# Replacements in a nanobody against a phage head-tail joining protein

The target is a phage head-tail joining protein from Eubacteriales, possibly a single domain of it.

Target sequence: MRKMNQRIIISKYIGEVQNDNGFDEPTWDDEYYSCWSAFKQVSGKEFISAKANNSENIVTFTVRYCNKTKVLLEVGETKKYKVIYKNNDYDILFCSDYNNLHQWIDIKAEVKV

Starting nanobody, numbered sequentially along its chain: QVQLVESGGGLVQPGGSLRLSCAASGFTFDDFEMIWVRQAPGKGPEWIAYIVDDDPEIRDDSTKGRFTISRDNAKNTLYLQMTSLKPEDTALYYCARGFRRPEDSKYRGPGTQVTVSS

Backbone model:
């Protein structure tokens, strides 16, 4: 198992509010969950299977399976969440339960620039 | 609404033991990573240990093997069992609901003082 030594925030979309220019902007609950994670750069083969659009900024965050993280495995729910890591937002591409053991969740994510 | 209250600190001789407790209310205790942090005077906060569900992790090498984190979800209580205490363990110990950094945690208790001295 990779070392769980990277601190991340899992943030949940809560809605939109108007900005100073009258446009709707998303708002996020950055207090939804915070945890230790293992960080890994995605390889070229995983890049293709992660459905990335030729971005080299795809990474994997591995976190413990729990009530707050298991929601990431539900169809349609994953898009309501993002990862914040070292002051960068990461869009979640997909999540998987390692060997369906309910122990570890792999979050495939891409930095938002 | 979120409240965390630590207890069990005090003055203890080197080599002694203490058990700290952290009573939680105002949130779904079971759902969150819980942590113990300590802060000695003039030093930054140190994350000692964290626990998710029943899976503890000791973060600080100097306390590994001496401190044990645990929780009782039925009682909404977090514990830190400390043994073989040393003078360098003297610090304010507080519990927190996990957040990005120890200094940023707004879900922490006021702490309980542990003093290890002859």
């Amino acid at each position: 198992m990779r070392k769980m030594n990277q601190r991340i925030i899992i943030s949940k979309y809560i809605g939109e509010v108007q900005n100073d220019n009258g446009f709707d902007e998303p708002t996020w609950d950055d207090e939804y969950y915070s945890c230790w994670s293992a960080f890994k750069q995605v390889s070229g083969k995983e890049f293709i299977s992660a459905k990335a659009n030729n971005s080299e900024n795809i990474v994997t965050f591995t976190v413990r399976y729990c009530n707050k993280t298991k929601v990431l495995l539900e169809v349609g729910e994953t898009k309501k969440y993002k990862v914040i890591y070292k002051n960068n937002d990461y869009d979640i591409l997909f999540c998987s339960d390692y060997n369906n053991l309910h122990q570890w969740i792999d979050i495939k994510a891409e930095v938002k620039v | 609404q979120v409240q965390l209250v630590e207890s069990g600190g005090g003055l203890v001789q080197p080599g002694g033991s203490l058990r700290l407790s952290c009573a939680a209310s105002g949130f779904t205790f079971d759902d969150f990573e819980m942590i113990w942090v300590r802060q000695a005077p003039g030093k930054g906060p140190e994350w000692i240990a964290y626990i998710v569900d029943d899976d503890p992790e000791i973060r600080d090498d100097s306390t590994k093997g001496r401190f044990t984190i645990s929780r009782d979800n039925a009682k909404n209580t977090l514990y830190l069992q400390m043994t073989s205490l040393k003078p360098e363990d003297t610090a304010l110990y507080y519990c927190a609901r996990g957040f990005r950094r120890p200094e940023d945690s707004k879900y922490r208790g006021p702490g309980t003082q542990v003093t290890v001295s002859s």

All structures and binding effects described here are predicted by computer, not measured in a laboratory.

## The CDR loops and the target residues they meet

The first mutant carries V52->I in CDR2, and predicted affinity decreases sharply from the starting design. The binder's V52 rests against target R64 and C66, but with isoleucine the complex cannot be modelled reliably. The site may be too snug for an extra carbon. The starting design remains the template, meaning the best design so far, on which the next mutant is built.

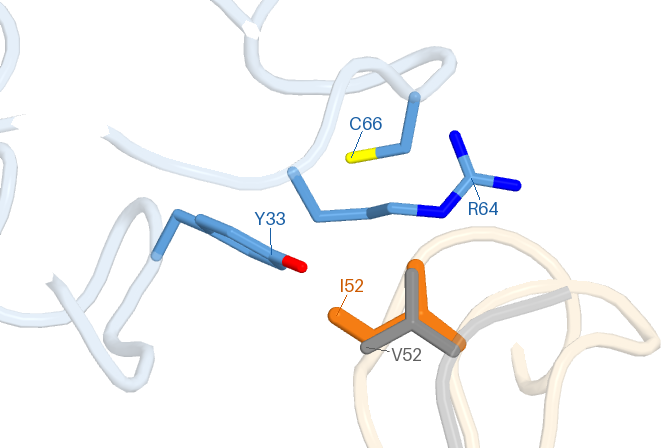
V52->I near target Y33, R64 and C66, with the old side chain gray, the new one orange and target residues blue. The close-ups each come from a single predicted structure, whose polar contacts are dashed; the text counts only contacts that most of the models share.

Combining Y50->K in CDR2 with G98->D and F99->N in CDR3 greatly decreases predicted affinity. In the template, Y50 lies against target W36, G98 grazes target R7 and S34, and the F99 backbone hydrogen-bonds to that same pair. The mutant has no dependable placement. It loses aromatic surface and gains charges, but no single replacement can be blamed.

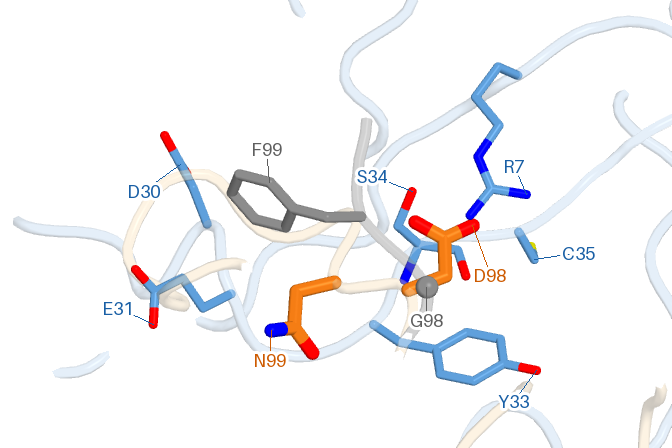
F99->N and G98->D, overlaid on the template's pose, near target R7, Y33 and S34.

With F32->N in CDR1, predicted affinity decreases. The binder's F32 leans on target K68, whose long hydrocarbon stem suits an aromatic neighbor. Small, polar asparagine probably covers it less well, although the mutant's own contacts are uncertain.

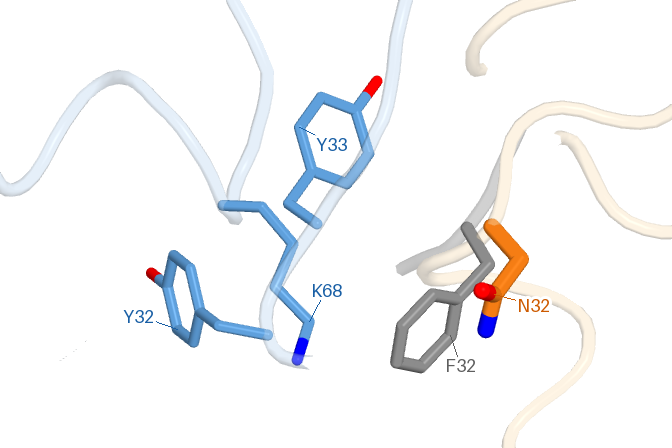
F32->N beside target Y32, Y33 and K68.

The CDR2 replacement D53->P decreases predicted affinity. The original aspartate only brushes target Y65 and C66, so lost contact explains little, and the mutant gives no clear complex to inspect. Proline restricts the backbone and may distort the loop next to binder V52.

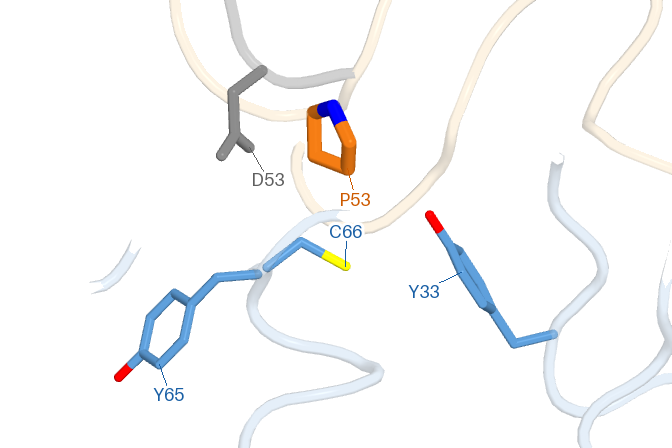
D53->P, overlaid on the template's pose, near target Y33, Y65 and C66.

Next comes E33->W in CDR1, for which predicted affinity decreases steeply. The binder's E33 forms a salt bridge with target R7 and touches target C35. Tryptophan removes the negative charge and adds considerable bulk, either of which could explain why no convincing binding arrangement emerges.

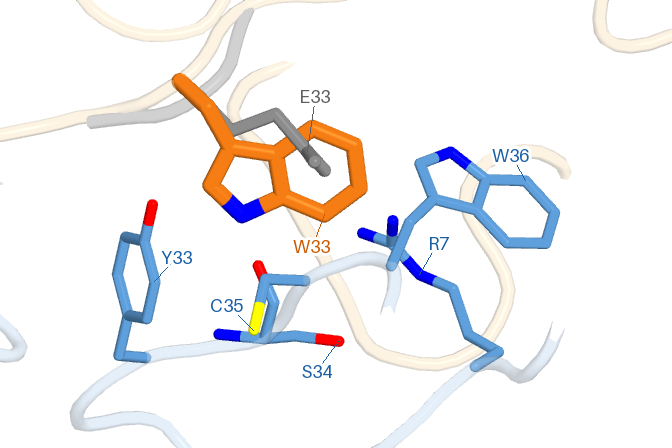
E33->W, overlaid on the template's pose, near target R7, C35 and W36.

At the end of CDR3, Y107->T decreases predicted affinity. The tyrosine both lies against target E31 and hydrogen-bonds to it. Threonine also has a hydroxyl but is probably too short to reach, an inference the mutant's uncertain placement cannot confirm.

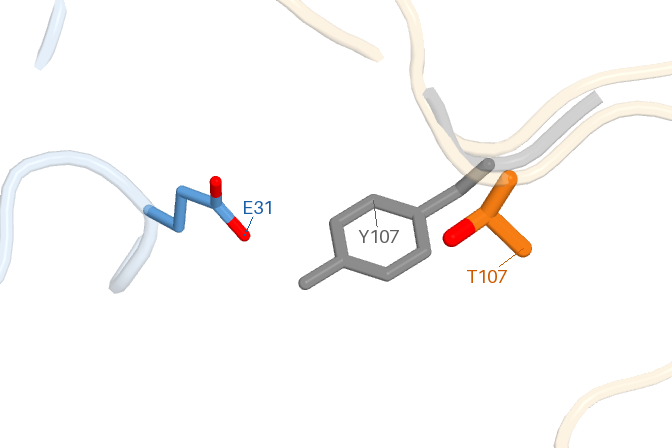
Y107->T beside target E31.

A mutant joining F32->D and E33->W in CDR1 with D53->I in CDR2 shows a large decrease in predicted affinity. The original residues meet target K68, target R7 and C35, and, faintly, target Y65 and C66, respectively. The new contacts cannot be assigned. E33->W causes a large decrease alone, so this result says little about its companions.

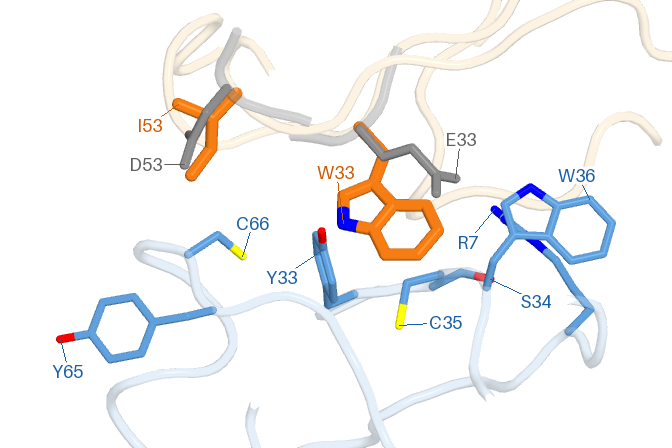
E33->W and D53->I, overlaid on the template's pose, near target R7, W36, Y65 and C66.

## The bases of CDR1 and CDR3

With I35->S at the end of CDR1, predicted affinity increases greatly. Neither isoleucine nor serine keeps up any contact with the target here. The gains appear elsewhere: binder R59 now touches target N5, and the backbone of binder G98 hydrogen-bonds to target S34. A smaller side chain may let the neighboring loops settle more closely onto the target, so a residue can matter without touching it. This mutant becomes the template.

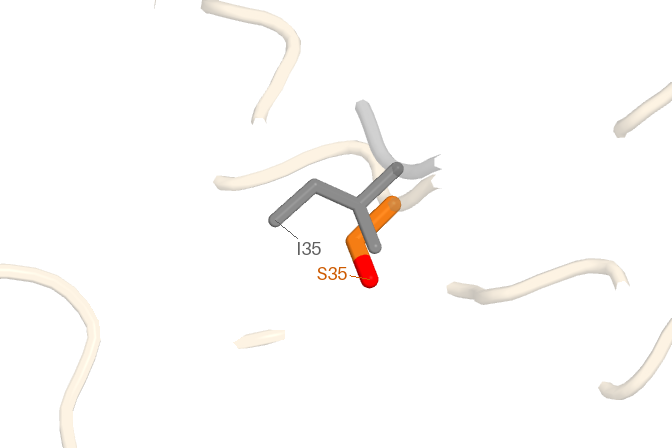
I35->S, with no target residue close enough to be drawn.

On this template, E33->D in CDR1 sharply decreases predicted affinity. The glutamate forms its salt bridge with target R7, touches target Y33 and C35, and hydrogen-bonds to the backbone of target W36. Aspartate keeps the charge but is one carbon shorter, and no reliable complex results. Together with the tryptophan result, this suggests that the position needs glutamate's particular reach, and that charge alone is insufficient.

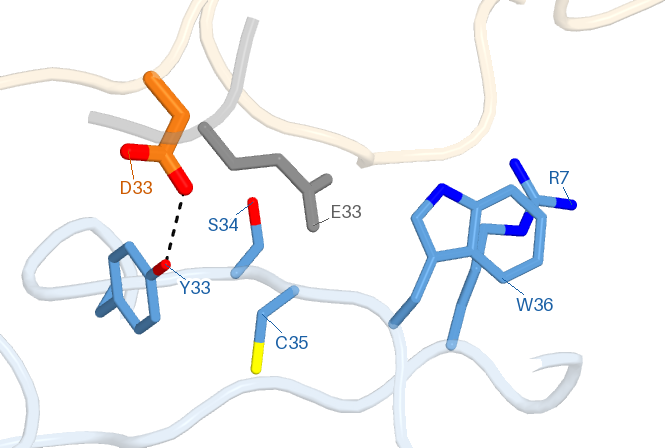
E33->D among target R7, Y33, C35 and W36.

In CDR3, G98->S increases predicted affinity. The glycine's backbone hydrogen bond to target S34 gives way to only glancing contact between serine and target R7 and S34. A backbone hydrogen bond between binder D55 and target R64 also disappears, so the contacts do not explain the gain. S98 joins S35 in the template.

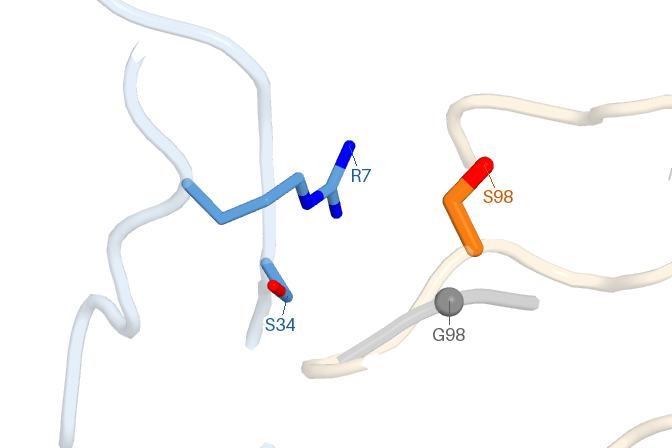
G98->S beside target R7 and S34.

## Around target K68, W36, R64 and I9

Together, F32->W in CDR1 and R100->A and Y107->H in CDR3 decrease predicted affinity. Tryptophan keeps phenylalanine's contacts with target Y33 and K68 and extends to target Y32, while binder D31 gains packing against target N67. Alanine, like arginine, touches target I9. Histidine, however, loses tyrosine's hydrogen bond to target E31 and scarcely reaches that residue. The CDR3 changes may outweigh the wider CDR1 contact, though this mutant cannot separate them.

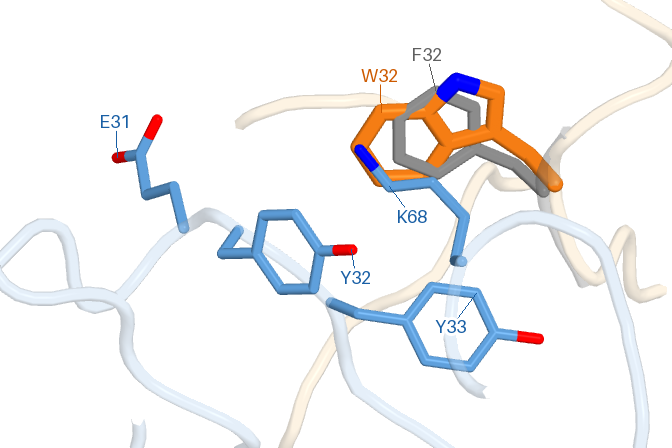
F32->W near target E31, Y32, Y33 and K68.

When F32->Y in CDR1 accompanies Y50->R and R59->A in CDR2, predicted affinity decreases greatly. In the template, F32 meets target Y33 and K68, while Y50 and R59 both rest on target W36. R59 also touches target N5 and hydrogen-bonds to the backbone of target M4. The mutant's position on the target is unresolved. Alanine cannot supply that side-chain bond, and arginine at 50 may sit poorly near the target's own arginines, but neither explanation is isolated.

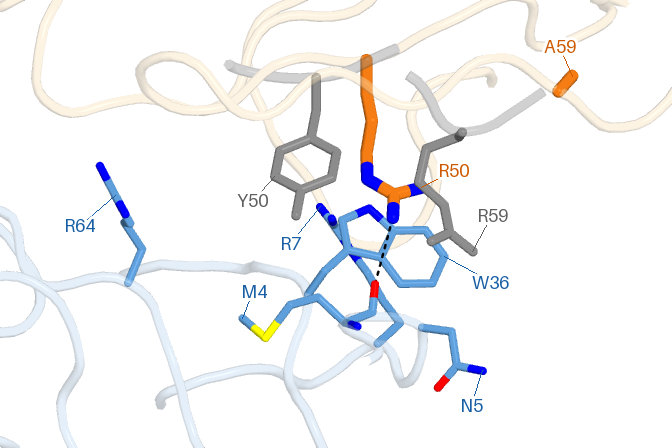
Y50->R and R59->A near target M4, N5, R7, W36 and R64.

The combination of Y50->L and R59->Q in CDR2 with R100->N in CDR3 steeply decreases predicted affinity. It alters the same partners of target W36, along with the residue lying against target I9, and yields no trustworthy complex. Both arginines become shorter, neutral amides that may fall short of their contacts, although each replacement's share is unknown.

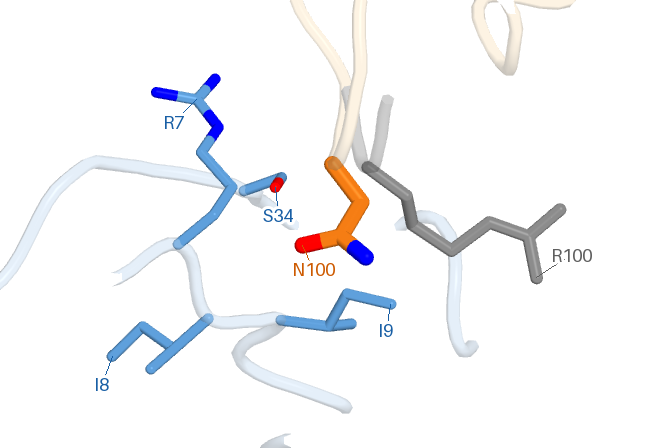
R100->N near target R7, I8, I9 and S34.

For V52->E in CDR2, the decrease in predicted affinity is large. Valine sits against target R64 and C66, and although glutamate could in principle pair with that arginine, no credible bound arrangement appears. Since isoleucine also fares badly, the site seems to prefer a side chain that is both compact and nonpolar.

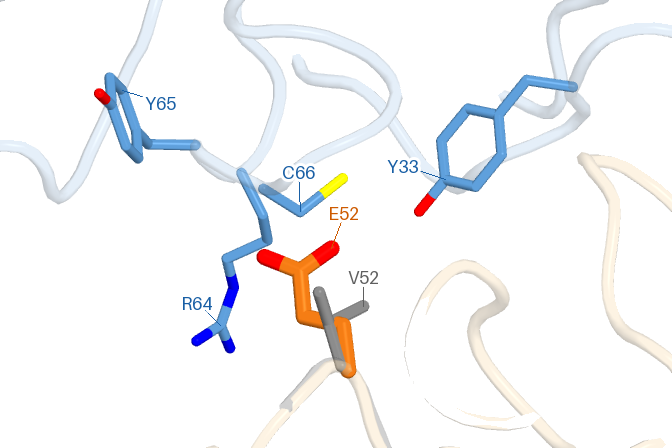
V52->E, overlaid on the template's pose, near target R64, Y65 and C66.

On its own, R100->A in CDR3 decreases predicted affinity. Alanine still touches target I9, and its backbone gains a hydrogen bond to target S34 while binder F99 loses its own bond to that residue. This exchange does not clearly explain the result, though arginine's longer stem may cover the target's I9 better.

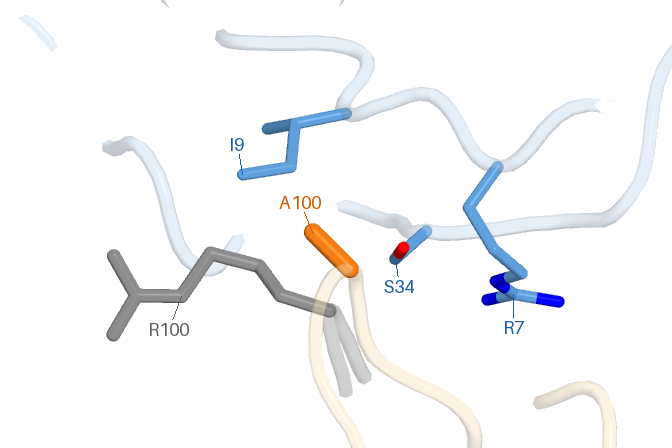
R100->A beside target R7, I9 and S34.

With F32->W in CDR1, Y50->L in CDR2 and F99->A in CDR3, predicted affinity increases. The larger ring at 32 again adds target Y32 to its contacts with target Y33 and K68. Leucine preserves nonpolar contact with target W36, and A99 keeps the backbone hydrogen bond to target R7 but loses the one to target S34.

Elsewhere, binder D31 gains packing against target N67, binder E57 forms a salt bridge with target R64, and binder S98 hydrogen-bonds to the backbone of target S34. In exchange, binder E33 loses its contact with target C35 and its bond to target W36, and binder D55 stops packing against target R64. F32->W and Y50->L each appeared in an unfavorable combination earlier, which shows how little a combination reveals about one member. The credit belongs to the set, and all three enter the template.

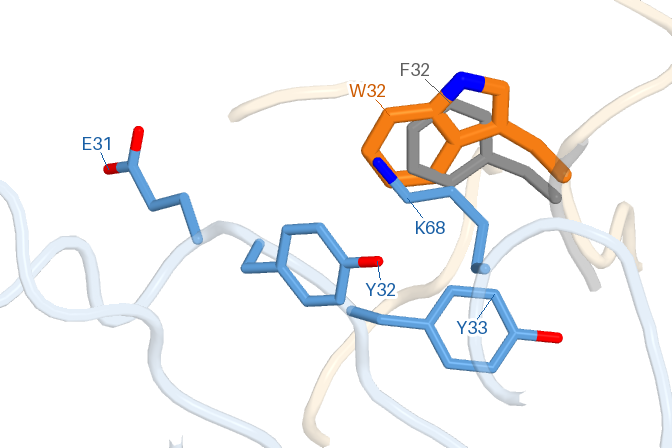
F32->W alongside target E31, Y32, Y33 and K68.

## The whole interface

The best design overall carries F32->W, I35->S, Y50->L, G98->S and F99->A. Its predicted affinity is far above that of the start, and its interface is modelled with confidence.

Final sequence: QVQLVESGGGLVQPGGSLRLSCAASGFTFDDWEMSWVRQAPGKGPEWIALIVDDDPEIRDDSTKGRFTISRDNAKNTLYLQMTSLKPEDTALYYCARSARRPEDSKYRGPGTQVTVSS

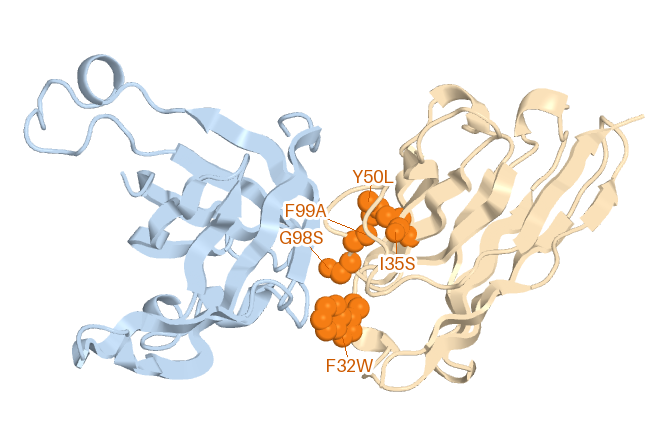
The final complex, with the target pale blue, the binder pale orange and side chains that differ from the start as orange spheres.

The predictions favor a binder that answers the target's charges: E33 opposite target R7, D55 and E57 opposite target R64, and K106 opposite target E31, supported by a hydrogen-bonding tyrosine at 107. They also favor covering exposed rings and hydrocarbon stems, with a large aromatic at 32 against target Y32, Y33 and K68, compact valine at 52 against target R64 and C66, and arginine at 100 against target I9. Binder W47, L50 and R59 share target W36, while binder D31 hydrogen-bonds to target N67. Serine is preferred at binder positions 35 and 98, and position 99, which bonds through its backbone, accepts alanine in the final combination.

The changes to avoid, according to the predictions, are shortening or enlarging binder E33, adding bulk or charge at 52, placing proline at 53, and substituting small side chains at 32, 100 or 107.